# Side-chain changes in a minibinder for a DUF1353 domain-containing protein

Target, a DUF1353 domain-containing protein: MSAFTEKLIVSLEKDGKHWQLEKEFEYYTEIFGDRKYIQIPKGFTTDFASIPKIFHSFIEDRDKYNKAAVVHDYLYSSKMFDRKTSDRIFLEAMEVVGISKFKRYLFYLTVRLFGWLYWRGYV

Starting binder: MINLSAEELYRLIARSGAPQEVVISAFVIVEVYRRGLVSDDEAAKHLNKLAEKHGIDVDELYRRAQ

A model of the two together, with the target as the first chain:
């Protein structure tokens, strides 16, 4: 079963934009048919900006979104899987935290269409 | 208020002179519908909310296009 096991604990960096993980954070994905662990290390930094600001009004529960977003940002940074797989894990993680069908597909298609800019480092 | 489809709403927003970010948002919303992930009514509802938030009078735009 796909699951988050712990609370996301972060602190704001001096730039007021990036957040750093105070403790390691784990996500269990099952998109490969077997459970795989994604362990995000203490000290990983993210701005939680997986989607354009225009869509931020669709984020009803920032804590739920942030859990899925940090997993996605880590997958983009680490490149342990290809981008398509990383985006599918993002979709799974959003479903696990209870983001509605419309909203999780809105966010998923956004990263499918525009995520390559971040993946390649152009932004 | 005119009951417009998601496709009609997208076209009106896209041709309204709205900022690119708004047009991209409308495009992704209608794309969720086009892929069969939500109903026309649900996508249209979100497109109407997007237009309203950004001051786009879709009923007026529709009437002008007739």
């Amino acid at each position: 079963m796909s699951a988050f096991t712990e609370k996301l604990i972060v602190s704001l960096e001096k730039d007021g934009k990036h957040w750093q993980l105070e403790k390691e954070f784990e996500y269990y994905t099952e998109i490969f048919g077997d459970r795989k662990y994604i362990q995000i290390p203490k000290g990983f930094t993210t701005d939680f900006a997986s989607i354009p600001k225009i869509f931020h009004s669709f984020i009803e529960d920032r804590d739920k979104y942030n859990k899925a977003a940090v997993v996605h940002d880590y997958l983009y940074s680490s490149k342990m899987f290809d981008r398509k797989t990383s985006d599918r894990i993002f979709l799974e993680a959003m479903e696990v935290v209870g983001i509605s069908k419309f909203k999780r597909y809105l966010f998923y298609l956004t990263v499918r269409l525009f995520g390559w800019l971040y993946w390649r480092g152009y932004v | 208020m005119i009951n417009l489809s998601a496709e009609e709403l997208y076209r009106l927003i896209a041709r309204s002179g709205a900022p690119q970010e708004v047009v991209i948002s409308a495009f992704v919303i209608v794309e969720v519908y086009r892929r069969g992930l939500v109903s026309d009514d649900e996508a249209a509802k979100h497109l109407n909310k997007l237009a309203e938030k950004h001051g786009i009078d879709v009923d007026e735009l529709y009437r002008r296009a007739q």

Nothing here was measured: all structures and effects on binding are computed predictions.

## Arg35 to Met

The binder's Arg35, in helix 2, rests against target Leu109. Changing it to Met has an unfavorable predicted effect on binding. The variant finds no reliable pose, so contacts cannot explain the loss. The starting design remains the parent, on which the next change is made.

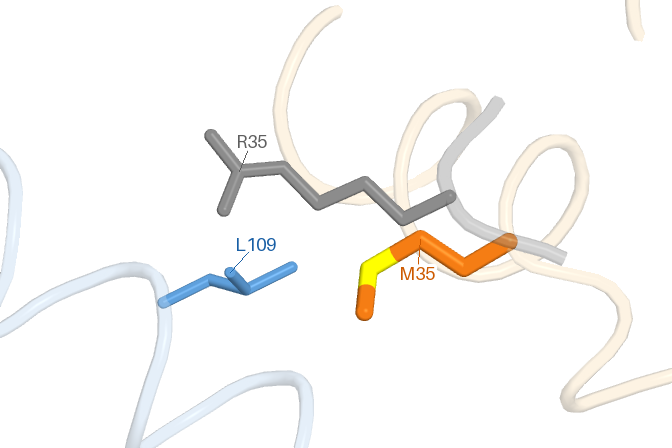
Arg35 to Met near target Leu109, with the old side chain gray, the new one orange and target residues blue. Here and below, any dashes link polar atoms that lie close in one sampled model; only those that persist from model to model count as bonds in the text.

## His46 to Ile

His46, in binder helix 3, packs against target Phe102. The predicted outcome of substituting Ile is a loss of binding, with no dependable placement on the target. A greasy, branched side chain may be a poor substitute for a flat, polar one here. His46 stays.

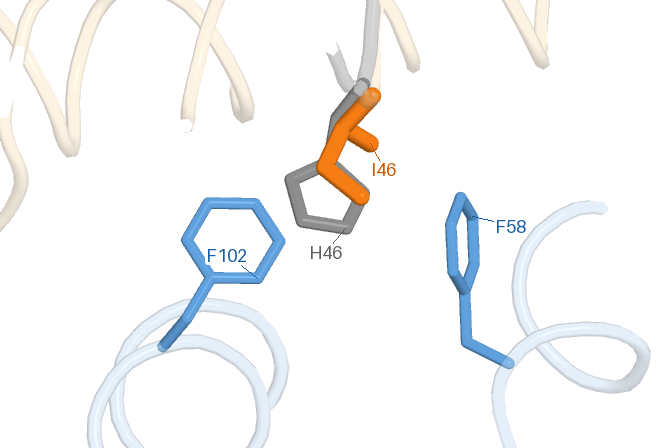
His46 to Ile, with target Phe58 and Phe102.

## Leu37 to Trp

Leu37, in the loop following binder helix 2, touches target Tyr105. Trp here is predicted to enhance affinity greatly, and this variant becomes the parent. Trp37 reaches target Tyr105, Tyr108 and Leu109, while binder Val28 and Glu31 also pick up Leu109. The broad indole ring probably covers hydrophobic surface that Leu cannot span.

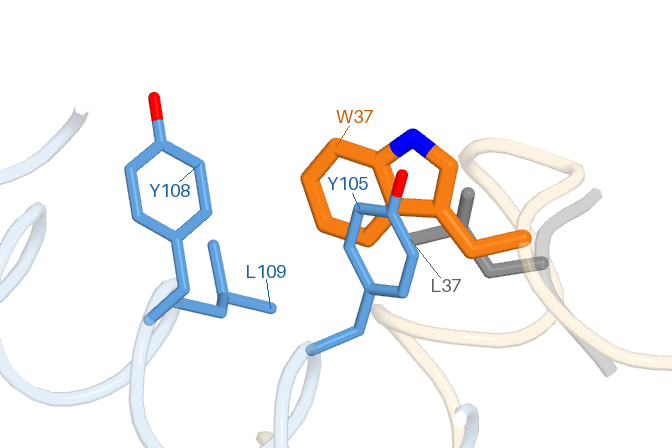
Leu37 to Trp, with target Tyr105, Tyr108 and Leu109.

## Glu31 to Asn and His46 to Lys

The binder's Glu31, in helix 2, lies against target Leu109, and His46 against target Phe102. With Asn and Lys in their places, the variant performs far worse than the parent in prediction. No convincing complex forms, and the pair alone cannot show which change is responsible. Neither is kept.

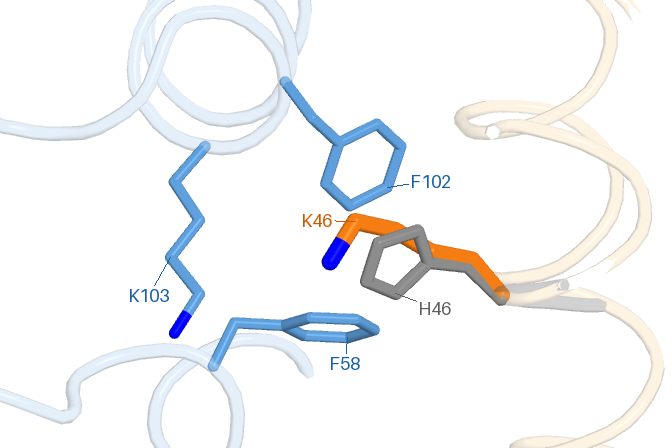
His46 to Lys, laid onto the parent's pose, with target Phe58, Phe102 and Lys103.

## His46 to Lys

Now Lys alone replaces the binder histidine that contacts target Phe102. This leaves a much weaker predicted binder, again without a reliable pose, so Lys46 could account for the previous loss by itself. A positive charge may be unwelcome near target Lys103. The parent stands.

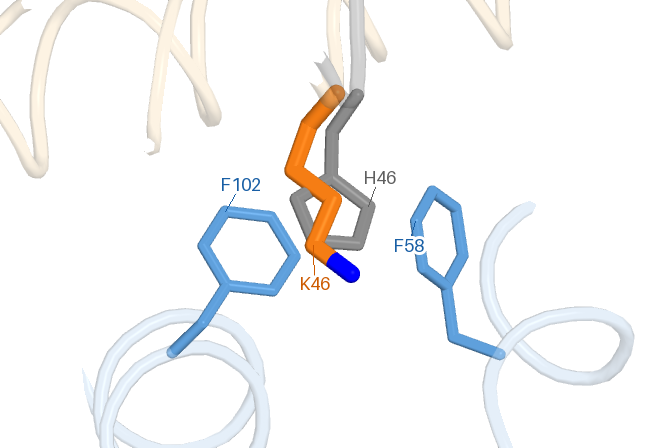
His46 to Lys, with target Phe58 and Phe102.

## Ile29 to Leu

Ile29, in binder helix 2, meets target Phe102. Leu likely makes binding far looser and is discarded. It touches both Phe102 and target Leu106, but binder Val28 loses Leu106, and binder Lys53 loses its hydrogen bond to target Ser57. Moving the side chain's branch point may disturb the neighboring fit.

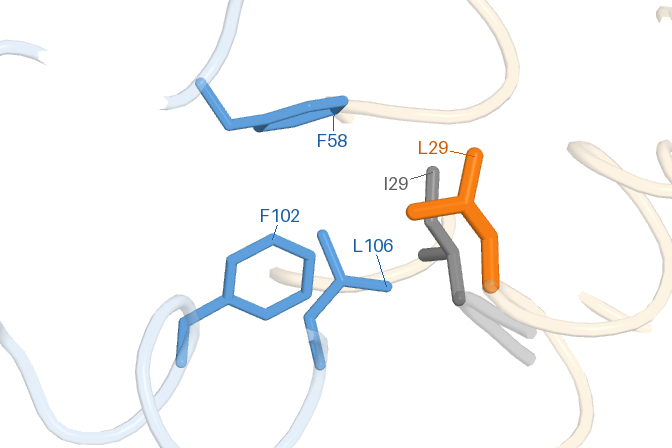
Ile29 to Leu, with target Phe58, Phe102 and Leu106.

## Glu31 to Gln

Binder Glu31 leans on target Leu109. Its amide counterpart, Gln, has essentially no predicted effect on binding. Gln31 only grazes Leu109, and binder Arg35 loses its packing there, suggesting that neither these contacts nor the negative charge matter much. The parent keeps Glu.

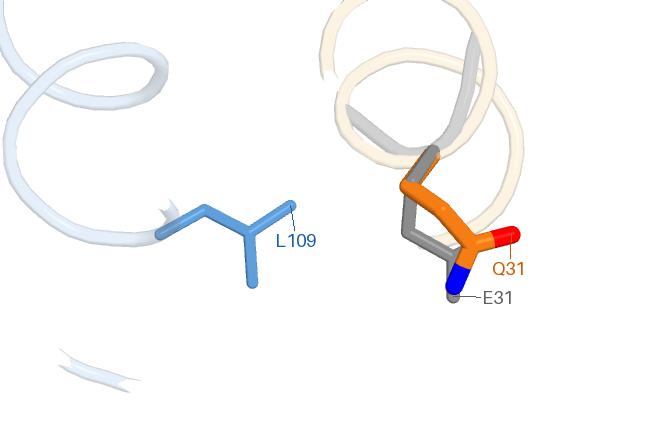
Glu31 to Gln, with target Leu109.

## Val38 to Phe

Val38, in the binder loop, sits against target Phe102. The computed outcome of changing it to Phe is a large loss of binding, and no credible pose emerges. Unlike neighboring position 37, this site may lack room for a ring. Val38 stays.

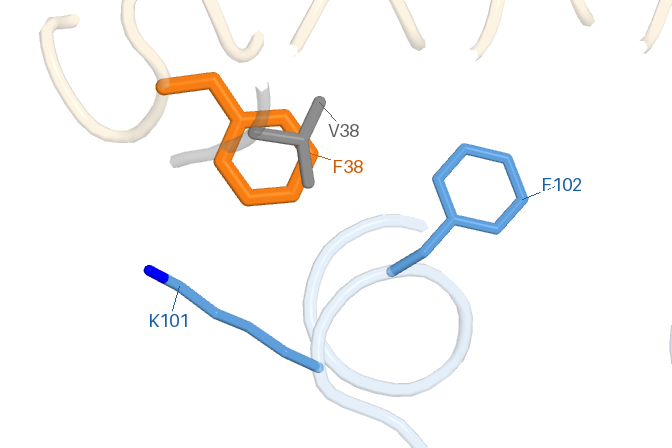
Val38 to Phe, with target Lys101 and Phe102.

## Val28 to Pro

Val28, within binder helix 2, contacts target Phe55, Leu106 and Leu109. Pro is predicted to reduce affinity sharply and is dropped. It retains Phe55 and Leu106, but binder Ile24, Ser25 and Val32 lose target Phe114, Phe55 and Leu106, respectively. Proline cannot donate a backbone hydrogen bond, so it probably distorts the helix carrying them all.

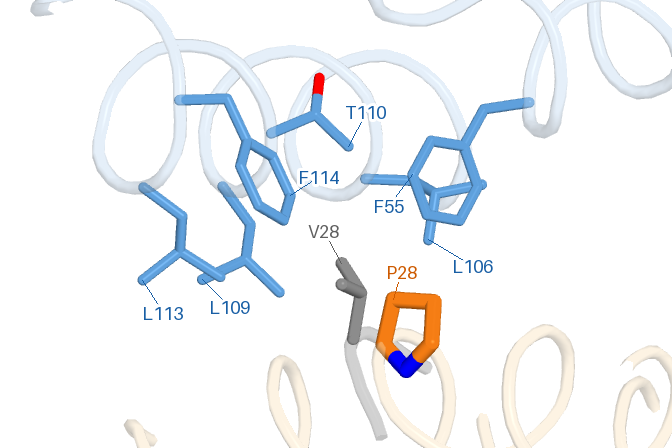
Val28 to Pro, with target Phe55, Leu106, Leu109, Thr110, Leu113 and Phe114.

## Ser25 to Phe and Glu42 to Ala

Ser25, in binder helix 2, touches target Phe55, while Glu42, in helix 3, touches target Phe102. The variant with Phe25 and Ala42 is predicted to perform far worse than the parent and is set aside. Phe25 reaches target Ile54, Phe55, Phe58 and Leu106, but Ala42 makes no lasting contact and binder Val32 loses Leu106. Crowding by the ring, lost packing at 42, or both could be responsible.

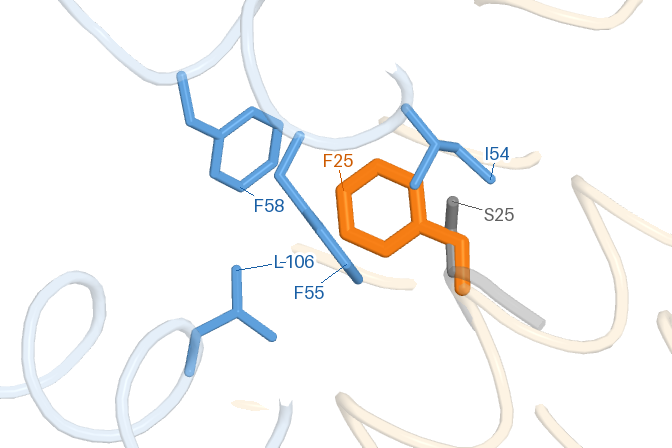
Ser25 to Phe, with target Ile54, Phe55, Phe58 and Leu106.

## Val28 to Met and His46 to Gln

Binder Val28 meets target Phe55, Leu106 and Leu109, and His46 meets target Phe102. Met and Gln together yield a stronger predicted binder, the new parent.

Met28 gives up Leu106, keeps Phe55 and Leu109, and adds target Thr110, Leu113 and Phe114. Binder Glu21, Ile24 and Ser25 lose their packing on target Ile54, Phe114 and Phe55, respectively. Gln46 retains Phe102, suggesting that this position suits a polar, uncharged side chain. Either change could supply the gain.

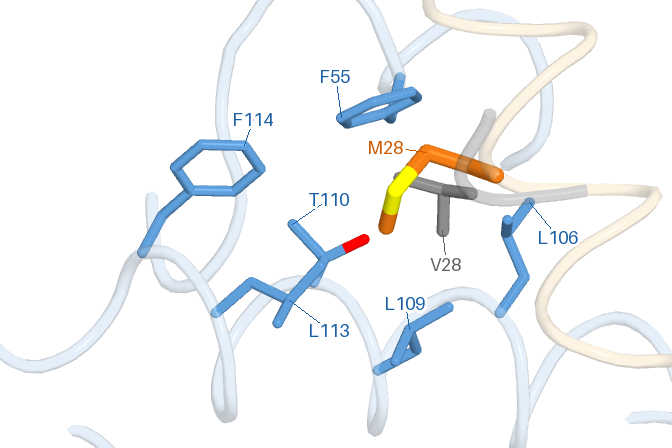
Val28 to Met, with target Phe55, Leu106, Leu109, Thr110, Leu113 and Phe114.

## Ser25 to Gly and Leu50 to Phe

Binder Ser25 now only brushes target Ile54, Phe55 and Phe58, and Leu50, in helix 3, has no consistent target contact. Gly25 with Phe50 likely makes binding tighter, and both are carried forward. Phe50 packs against Ile54 and Phe58, Gly25 skims Phe55, and binder Arg35 loosens from target Leu109. Glycine may make room for the ring to reach this hydrophobic patch, though neither change is tested alone.

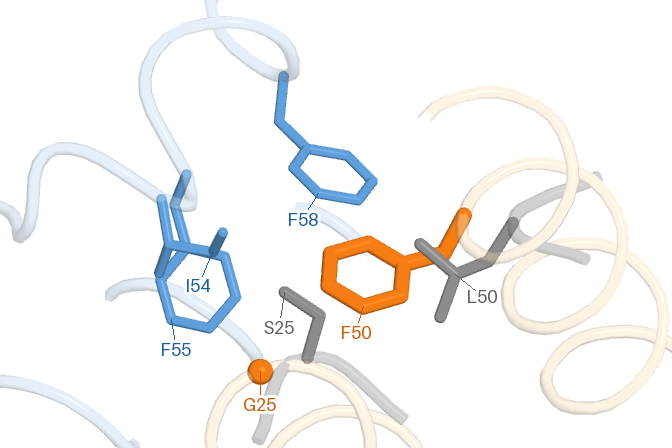
Ser25 to Gly and Leu50 to Phe, with target Ile54, Phe55 and Phe58.

## Val22 to Leu and Arg35 to Thr

In binder helix 2, Val22 lightly touches target Ile54, and Arg35 grazes target Leu109 and Leu113. Leu22 with Thr35 has a strongly unfavorable predicted effect, so the parent stands. Leu22 remains marginal, Thr35 has no stable contact, and binder His54 gains target Ile54. These small shifts do not explain so large a loss.

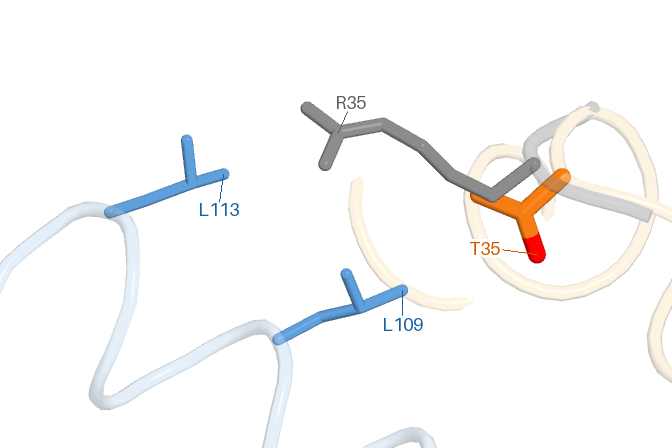
Arg35 to Thr, with target Leu109 and Leu113.

## Glu31 to Val and Val32 to Ser

Binder Glu31 contacts target Leu109, while its neighbor Val32 nestles among target Phe102, Tyr105 and Leu106. The expected outcome of Val31 with Ser32 is a large loss of binding, and neither is kept. The variant has no dependable pose. A small hydroxyl side chain probably fills Val32's hydrophobic site poorly, but Val31 may also contribute.

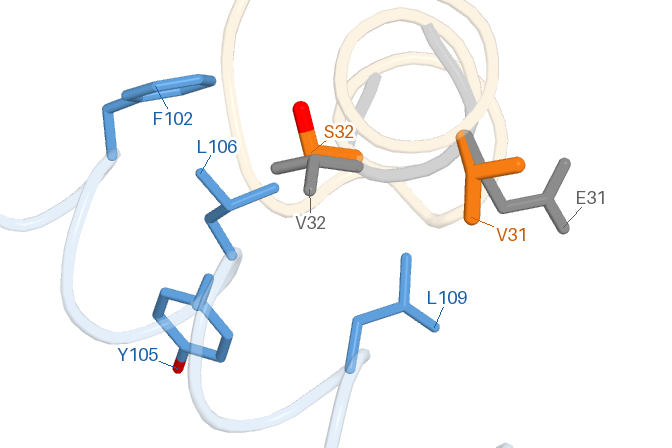
Glu31 to Val and Val32 to Ser, laid onto the parent's pose, with target Phe102, Tyr105, Leu106 and Leu109.

## Met28 to Val and His54 to Asn

Binder Met28 spans target Phe55, Leu109, Thr110, Leu113 and Phe114, while His54, in helix 3, just reaches target Ile54. Val28 with Asn54 is roughly neutral for predicted affinity, and the parent is retained. Val28 contacts Phe55, Leu109 and target Leu106, binder Ile24 recovers Phe114, and Asn54 stays peripheral. Val with help from Ile24 may serve about as well as Met, which cautions against crediting Met28 for the earlier gain.

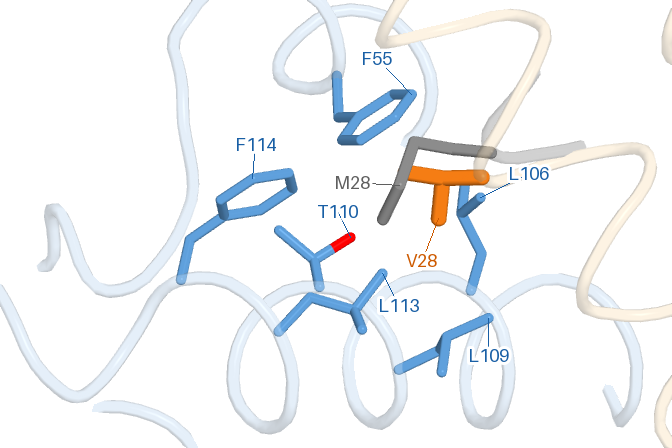
Met28 to Val, with target Phe55, Leu106, Leu109, Thr110, Leu113 and Phe114.

## Met28 to Asp and Glu42 to Asp

Binder Met28 occupies the patch around target Phe55 and Leu109, and Glu42 lies against target Phe102. With Asp at both positions, the variant is predicted to perform far worse than the parent, lacks a credible pose and is dropped. Burying a charge at 28 is probably costly, although shortening residue 42 could also hurt.

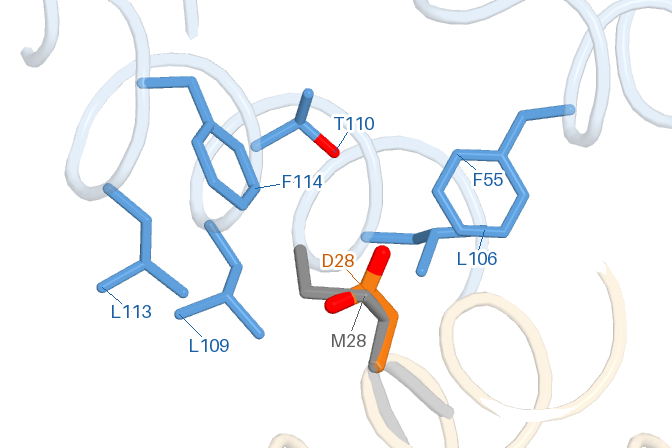
Met28 to Asp, laid onto the parent's pose, with target Phe55, Leu106, Leu109, Thr110, Leu113 and Phe114.

## The final design

The best design carries Ser25 to Gly, Val28 to Met, Leu37 to Trp, His46 to Gln and Leu50 to Phe. Its interface is confidently modelled, and its predicted binding is far better than the starting binder's.

Final binder: MINLSAEELYRLIARSGAPQEVVIGAFMIVEVYRRGWVSDDEAAKQLNKFAEKHGIDVDELYRRAQ

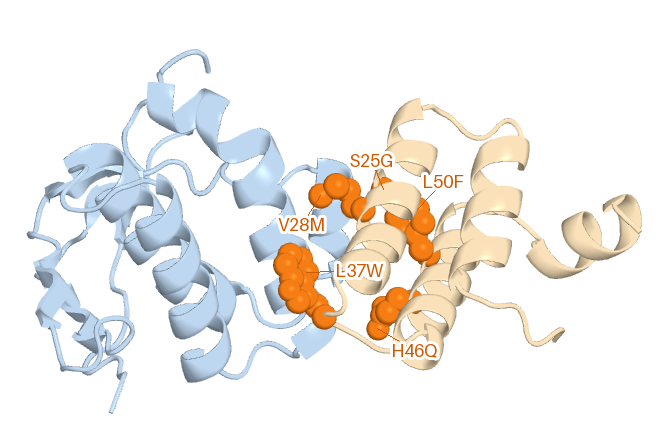
The final complex, with the target pale blue, the binder pale orange and the changed side chains as orange spheres.

## What this target wants from a binder

The predictions favor close coverage of a helical, largely hydrophobic surface. The clearest gain is a large aromatic, Trp, at binder position 37, spanning target Tyr105, Tyr108 and Leu109. Position 28 suits a hydrophobic, helix-compatible Met or Val against target Phe55 and Leu109. Binder Phe50, paired with a tiny residue at 25, covers target Ile54 and Phe58.

Around target Phe102, they favor keeping the binder's compact, branched Ile29, Val32 and Val38, along with Glu42 and a polar, uncharged Gln or His at 46. Binder position 31 accepts Glu or Gln, and Arg35 is best retained despite its light contact.

Single changes argue against Pro at binder position 28, Leu at 29, Met at 35, Phe at 38, and Ile or Lys at 46. Paired changes cast less certain doubt on bulk at 25, charge at 28, Ser at 32 and shorter side chains at 42. Extra contacts at one residue do not guarantee better predicted binding, so check what its neighbors lose.